The starting design was a nanobody (VHH) directed at an HTH domain protein, or possibly a single domain of it. All structures and binding effects described here were computed, and none was measured.

Target sequence: MVNERFTPTENQERVLDVFKKGREIPDEPWGYANPLRIRAETGMKKQRVNDALGSLVDAGWIEQHHVDDEPVRGLYRFVDDPREE

Starting nanobody: QVQLVESGGGLVQAGGSLRLSCAASGITDNLIDMGWYRQAPGKERELVAGIYLIVDITYYADSVKGRFTISRDNAKNTVYLQMNSLKPEDTAVYYCAALDVRRGDDDYWGQGTQVTVSS

Backbone model:
Amino acid sequence: MVNERFTPTENQERVLDVFKKGREIPDEPWGYANPLRIRAETGMKKQRVNDALGSLVDAGWIEQHHVDDEPVRGLYRFVDDPREE
Amino acid sequence: QVQLVESGGGLVQAGGSLRLSCAASGITDNLIDMGWYRQAPGKERELVAGIYLIVDITYYADSVKGRFTISRDNAKNTVYLQMNSLKPEDTAVYYCAALDVRRGDDDYWGQGTQVTVSS
Repeated sequence: MVNERFTPTENQERVLDVFKKGREIPDEPWGYANPLRIRAETGMKKQRVNDALGSLVDAGWIEQHHVDDEPVRGLYRFVDDPREE
Repeated sequence: QVQLVESGGGLVQAGGSLRLSCAASGITDNLIDMGWYRQAPGKERELVAGIYLIVDITYYADSVKGRFTISRDNAKNTVYLQMNSLKPEDTAVYYCAALDVRRGDDDYWGQGTQVTVSS
């Protein structure tokens, strides 16, 4: 369930932007990120990235990736940004 | 528990090509990402390319799309970065990095290999 009332902080927006890279390229995979890529692209410290990921998961805007219905630790995928059409 | 060793750097003229290699050794069973990052003097480290190993999906920084290609050889725990159409602004130390889920979000980094692109 995507929380349509959630308002990301600046740090949460920076993390969310990593998931959105590549959307404008047809047939290119997009919508994945992990803490390593996020720390490298944003410059944010480990705890700030982990807190932002947790908040975005709680809001339902991202989720952990699943293999055989089991979550993959450390791999996340984009679900939705309800502010976008 | 994981060691990363880069190789393949060097000096090349603009427009030229280089191929970097990163070999992972040790306990590699829980790696979920391997990738290439670079840092020029006085600048922050930036993404070049990576692979989400679980889903086998590659990703690239905008500045290298169409010029660089990341690939892997799972039998050797090795990733490669083919760098074509090199520009002076590609000059940097290139680091291999890997993400291991065994201990949370712990990163492993190589010592880096210098790439210098002359005009």

Residues are numbered sequentially along each chain, not by an antibody scheme. The binder's CDR2 lay against the target's loops, with Y52, I54, V55 and I57 covering a surface formed by target P29, Y32, H65, V72 and L75. Binder Y52 and Y59 also reached target R37, while CDR1 touched target N34 and G74.

In CDR3, V101 met target R73, and D105, D106 and D107 formed salt bridges in the region of target R39 and K46. Binder A97, L99, D107 and framework W109 surrounded the target's helical L36. Each candidate was made from the best design so far, called the template, and compared with it.

## Candidate 1: A97->Y + D105->F

Together, A97->Y + D105->F made the binder's predicted binding far worse. In CDR3, A97 had rested against target L36, while D105 had formed salt bridges with target R39 and K46 and a hydrogen bond with N50. The variant could not be placed on the target with confidence. Crowding at 97 and loss of charge at 105 were both plausible causes.

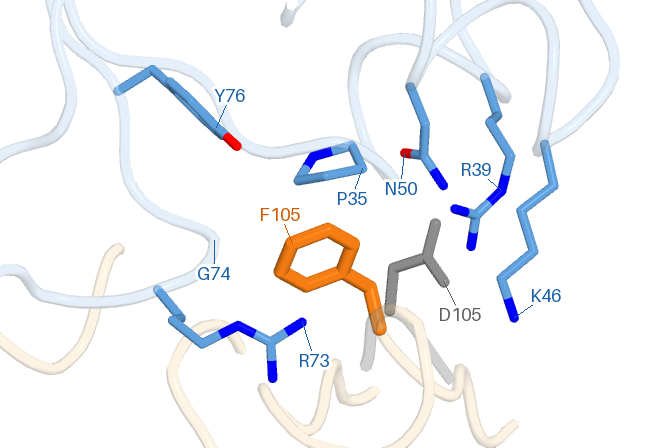
D105->F near target P35, R39, K46 and N50, with the old side chain in gray, the new one in orange and target residues in blue. Each close-up shows one of several predicted models, with close polar atoms joined by dashes; a bond that most other predictions lack is treated as absent in the text.

## Candidate 2: I57->F

Carrying I57->F, the modelled complex appeared less stable than the template. The phenylalanine kept this CDR2 position's contacts with target P29 and Y32 and added W30, but binder D105 lost its backbone hydrogen bond to target R39. The ring may have disturbed the wider fit, a reminder that touching more of the target need not help.

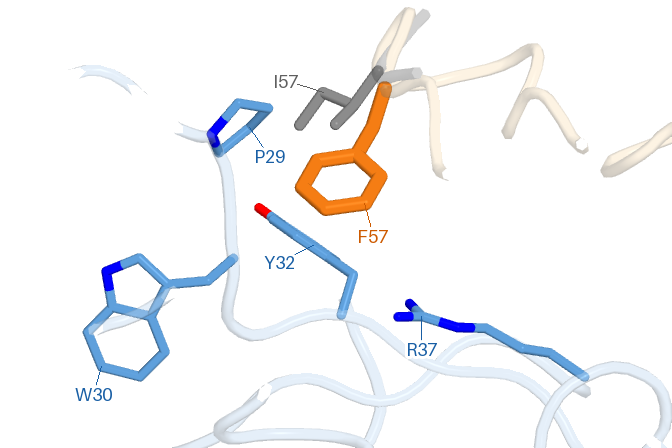
I57->F beside target P29, W30 and Y32.

## Candidate 3: V55->N + A97->V

With V55->N + A97->V, the binder's affinity was expected to fall steeply. V55 in CDR2 had nestled among target Y32, H65 and L75, and A97 in CDR3 had touched target L36. No reliable binding arrangement emerged. A polar amide may have suited the largely hydrophobic patch poorly, or valine may have been too large at 97.

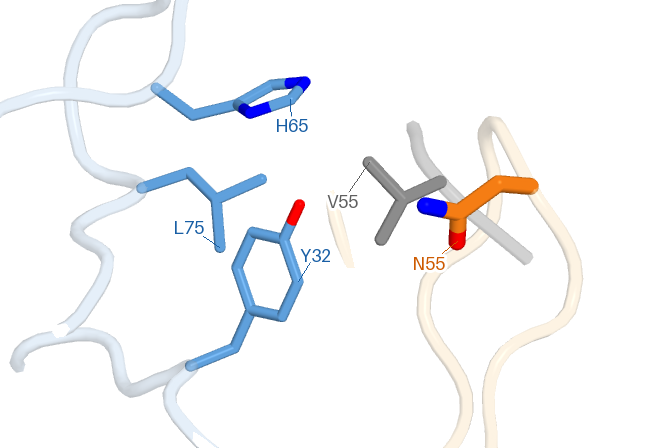
V55->N near target Y32, H65 and L75, with the variant laid onto the earlier design's pose.

## Candidate 4: V101->W

Benchmarked against the template, V101->W ranked lower for predicted binding. Like valine, tryptophan lay against target R73 and hydrogen-bonded to it through the backbone. Further along CDR3, however, D105 lost its hydrogen bonds to target R39 and N50. The large ring found no new partner and may have displaced the loop.

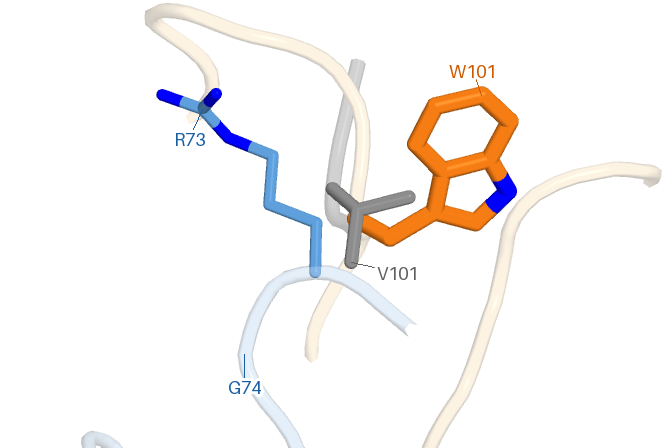
V101->W beside target R73 and G74.

## Candidate 5: I57->N + D107->S

The I57->N + D107->S variant showed much poorer computed binding. In CDR2, N57 kept target P29 but lost Y32. In CDR3, S107 only grazed target L36 and could not replace the aspartate's salt bridge to R39. Binder V55, L99 and V101 also lost contacts, suggesting that the whole interface had loosened.

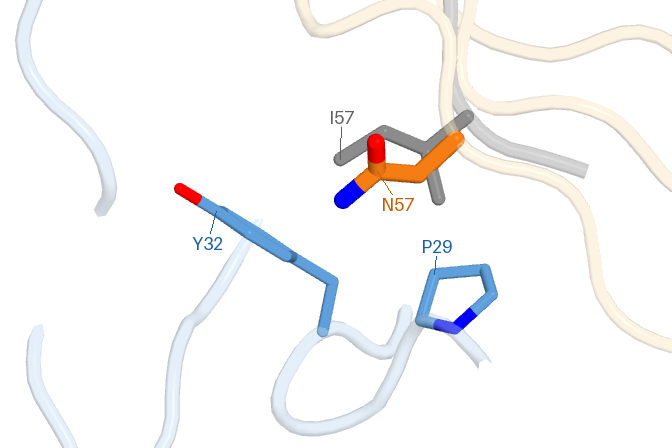
I57->N beside target P29 and Y32.

## Candidate 6: A97->V + D107->L

The pair A97->V + D107->L was predicted to be strongly affinity-reducing. Of these CDR3 residues, L107 still lay against target L36 but lacked the charge to pair with R39, and V97 lost the alanine's hold on L36. Binder Y52 also lost its hydrogen bond to target R37. A new salt bridge from binder D62 to target K21 apparently did not compensate.

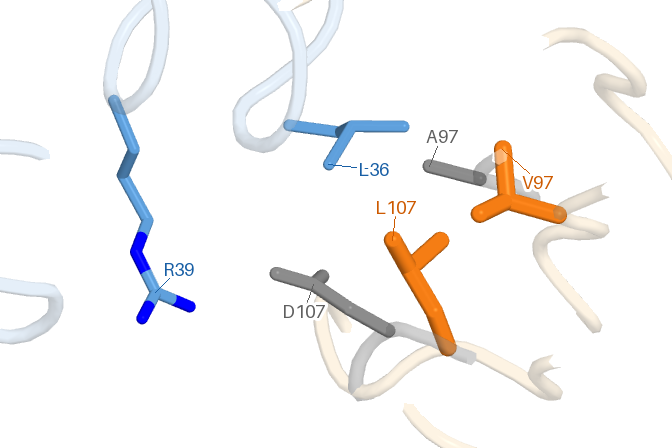
A97->V + D107->L near target L36 and R39.

## Candidate 7: I54->F

I54->F made the binder's predicted binding worse. This CDR2 position touched target V72 before and after, so the ring added bulk without a new partner. Meanwhile, binder V101 lost its backbone hydrogen bond to target R73, and D105 its salt bridge to target R39. The larger side chain may have altered how CDR3 was seated.

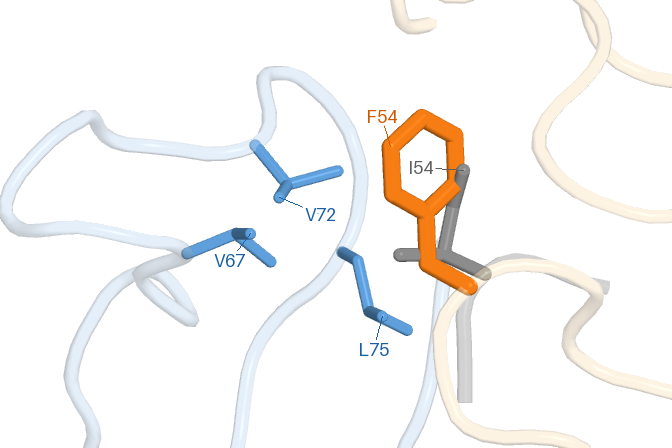
I54->F among target V67, V72 and L75.

## Candidate 8: Y52->H + D105->G

With Y52->H + D105->G, the computed complex appeared less stable than the template. Y52 in CDR2 had spanned target Y32, A33, N34 and L75, hydrogen-bonding to R37 and the Y32 backbone. The shorter histidine kept L75 but otherwise turned to target V72 and the R73 backbone. In CDR3, G105 retained only a backbone hydrogen bond to target R39. Either loss of polar contacts could have explained the decline.

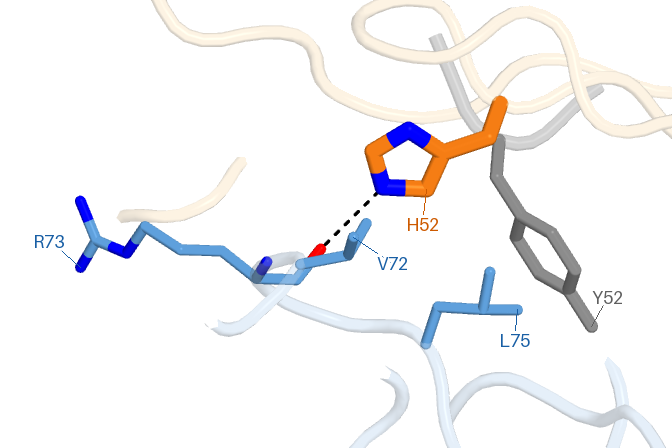
Y52->H near target V72, R73 and L75, with the old binder laid onto the new pose.

## Candidate 9: V101->I

With V101->I, the binder's affinity was expected to rise. Isoleucine still leaned on target R73, and its extra carbon may have improved that fit without the bulk of tryptophan. Yet its backbone hydrogen bond to R73 disappeared, as did binder D105's salt bridges to target R39 and K46, so the contacts did not explain the gain. This variant became the template.

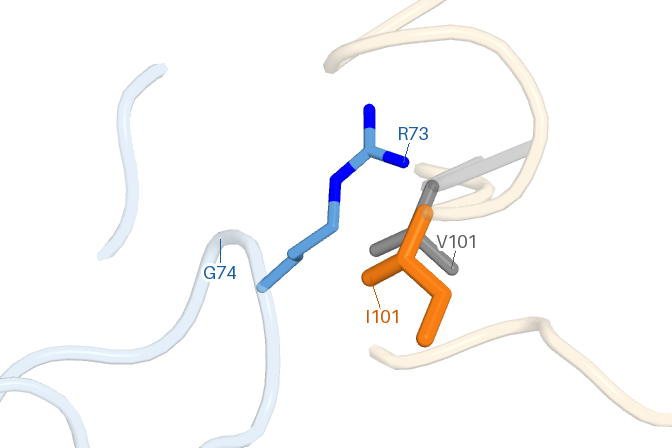
V101->I beside target R73 and G74.

## Candidate 10: Y59->W

Against the new template, Y59->W ranked lower for predicted binding. Both aromatic residues at this CDR2 position lay against target R37. Framework L47 gained contact with that arginine, while I32 in CDR1 lost target G74. This exchange hinted at a shift in fit but gave no clear reason for the decline.

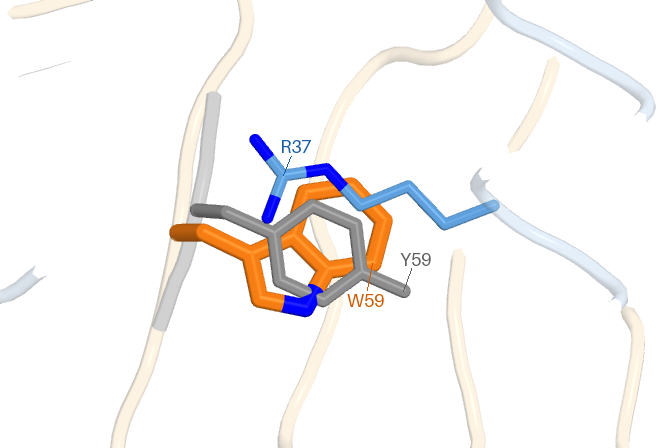
Y59->W beside target R37.

## Candidate 11: Y52->I + R103->A

The Y52->I + R103->A variant showed far poorer modelled binding. In CDR2, isoleucine kept contact with target Y32 and L75 but lost A33 and N34, and its side chain could make none of the tyrosine's hydrogen bonds. In CDR3, R103 had only brushed target R73, and alanine held no lasting contact. Position 52 was the likelier cause, though it was not tested alone.

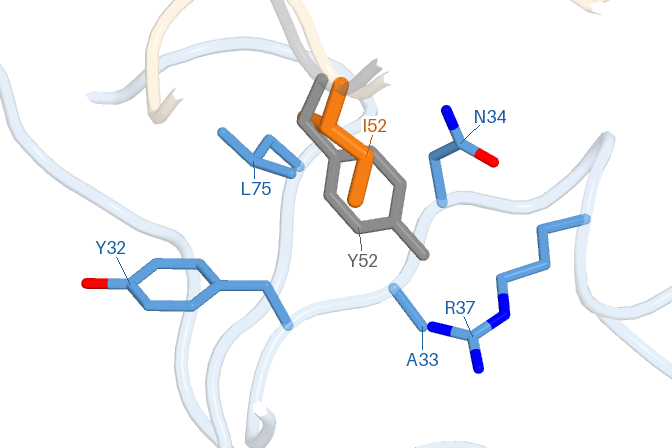
Y52->I near target Y32, A33, N34, R37 and L75.

## Candidate 12: Y52->N + I57->V

The CDR2 pair Y52->N + I57->V was computed to be sharply affinity-reducing. Neither shorter side chain kept a stable hold on the target, where the originals had covered P29, Y32 and nearby residues. The binder shifted, its V55 leaving target Y32 and H65 and its framework K65 losing a salt bridge to target E28. Together, the two original residues seemed to help position the binder.

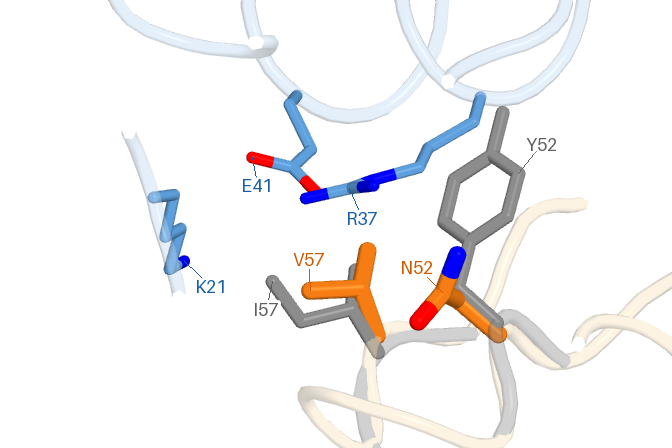
Y52->N + I57->V with target K21, R37 and E41, the old binder laid onto the new pose.

## Candidate 13: I54->V + G104->P

Together, I54->V + G104->P made the binder's predicted binding better. In CDR2, the smaller valine preserved contact with target V72. In CDR3, G104 had scarcely reached target R73, whereas proline settled against both R73 and G74. Proline also restricts the backbone and may have steadied the loop, although neither change was tested separately. Both were carried into the template.

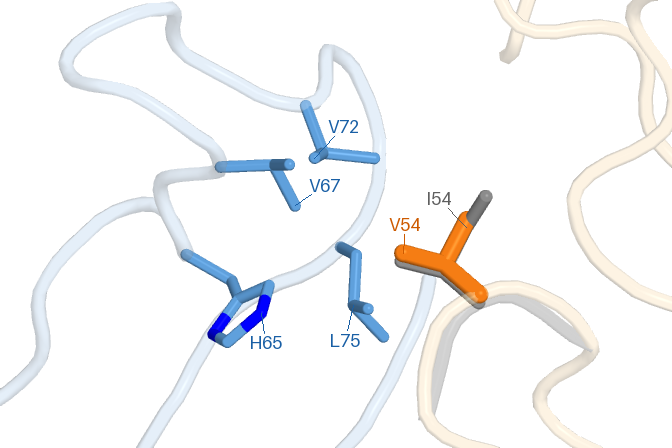
I54->V among target H65, V67, V72 and L75.

## Candidate 14: I101->D + D107->Q

Carrying I101->D + D107->Q in CDR3, the modelled complex appeared far less stable. In the template, I101 lay against target V72 and R73, but aspartate hardly reached R73 despite their opposite charges. Neutral Q107 touched target L36 but lost the salt bridge to R39. Binder P104, D105 and W109 lost contacts too, suggesting a broadly weakened grip around this loop.

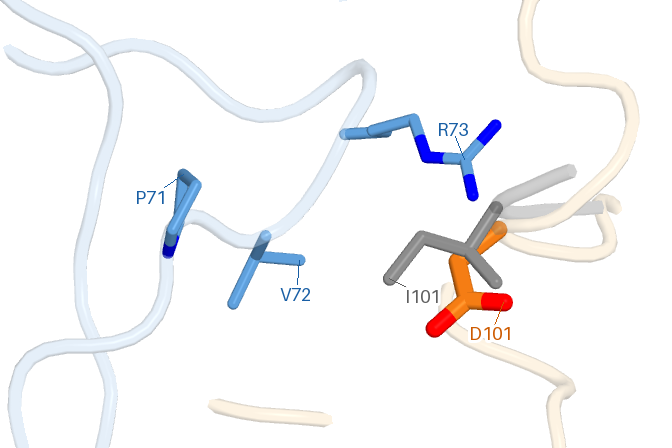
I101->D near target P71, V72 and R73.

## Candidate 15: I101->S + R103->D

With I101->S + R103->D in CDR3, the binder's affinity was expected to rise. Serine gave up target V72 but stayed against R73 and restored the backbone hydrogen bond to it. D103 lightly touched target R73, where the binder's arginine had made no lasting contact.

Replacing a positive charge with a negative one near R73 may have helped, but the two effects could not be separated. Although binder Y52 lost target N34 and binder V55 lost target L75, the pair was carried forward.

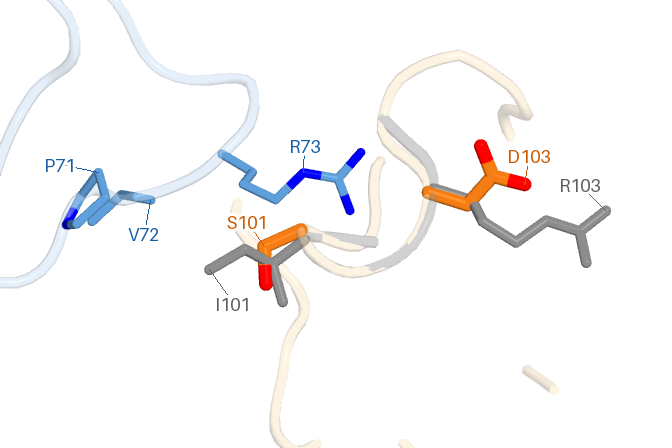
I101->S + R103->D near target P71, V72 and R73.

## Candidate 16: L99->W + D107->T

Benchmarked against this template, L99->W + D107->T ranked far lower for predicted binding. Both changes lay in CDR3. Tryptophan kept target N34 and reached P35 and G74, but abandoned the leucine's contact with L36. Threonine only skimmed target L36 and R39, with no salt bridge. Uncovering L36 and losing the charge pair probably outweighed the new contacts.

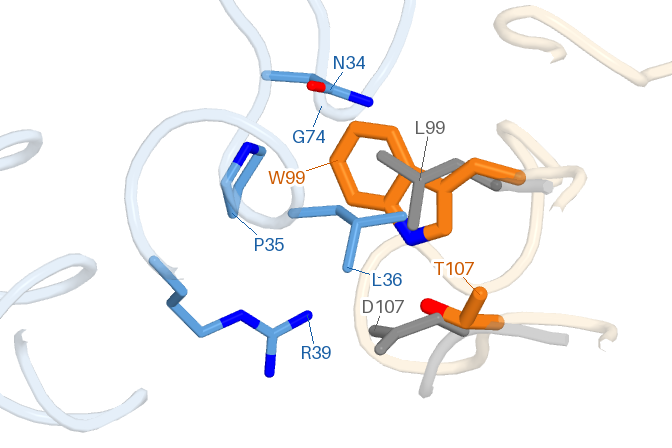
L99->W + D107->T among target N34, P35, L36, R39 and G74.

## Candidate 17: D29->S + D106->Y

The D29->S + D106->Y variant showed essentially unchanged computed binding. Position 29 in CDR1 had no lasting target contact as either residue. In CDR3, D106 by now only grazed target K46, and tyrosine held no stable contact. Both positions seemed peripheral, and the template was kept.

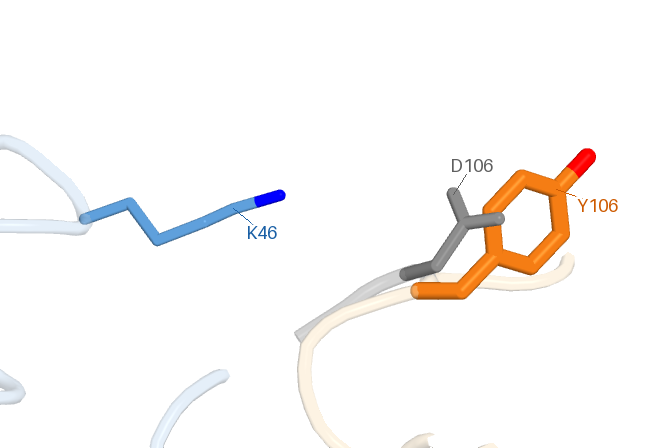
D106->Y near target K46.

## Candidate 18: Y52->G + Y59->V

The CDR2 pair Y52->G + Y59->V was predicted to be heavily affinity-reducing. Glycine lost the tyrosine's hydrogen bonds and its contacts with target Y32, A33 and L75, keeping only a faint touch on R37. V59 still met target R37. Binder K65 and S101 lost their polar links to target E28 and R73, respectively. Removing the ring at 52 probably mattered most, though it was not tested alone.

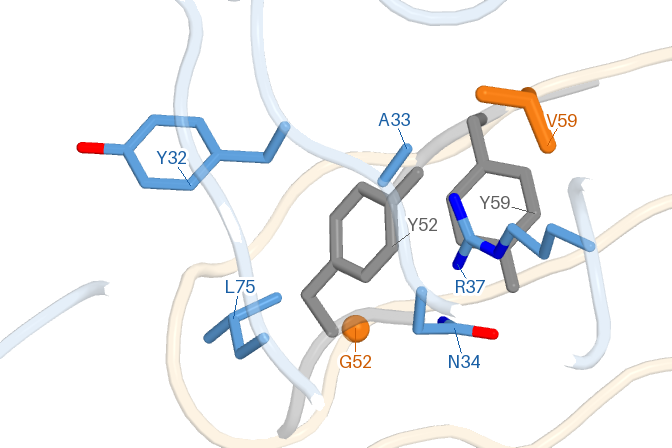
Y52->G + Y59->V near target Y32, A33, N34, R37 and L75.

## The best design and what the target favors

Candidate 15 was the best design overall, with a confidently modelled interface and far better predicted binding than the start. It differed from the start by I54->V + V101->S + R103->D + G104->P.

Final nanobody: QVQLVESGGGLVQAGGSLRLSCAASGITDNLIDMGWYRQAPGKERELVAGIYLVVDITYYADSVKGRFTISRDNAKNTVYLQMNSLKPEDTAVYYCAALDSRDPDDDYWGQGTQVTVSS

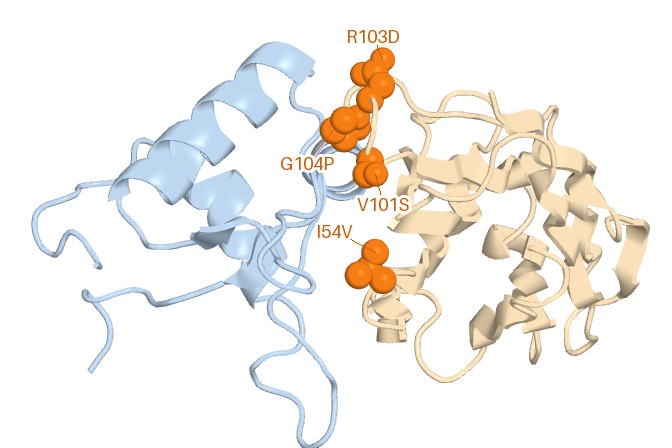
The whole final complex, with the target in pale blue, the binder in pale orange and the side chains that differ from the start as orange spheres.

The predictions favored keeping binder Y52, whose ring and hydroxyl suited the surface around target Y32 and R37, and D107, whose negative charge paired with target R39. Every candidate that replaced either fared worse, though always with a second change present. Around Y52, they favored moderate hydrophobic side chains at 54, 55 and 57, and tyrosine over tryptophan at 59. Binder L99 and W109 covered target L36, and keeping a small alanine at 97 and aspartate at 105 was also the safer choice.

The room for predicted improvement lay mainly beside target V72, R73 and G74. Here the best design combined valine at 54 with a small, uncharged serine at 101, aspartate at 103 and proline at 104. Binder positions 29 and 106 appeared tolerant. The predictions argued against larger aromatic side chains at 54, 57, 59 and 101, and against combinations that stripped away the tyrosine at 52 or the charge at 107.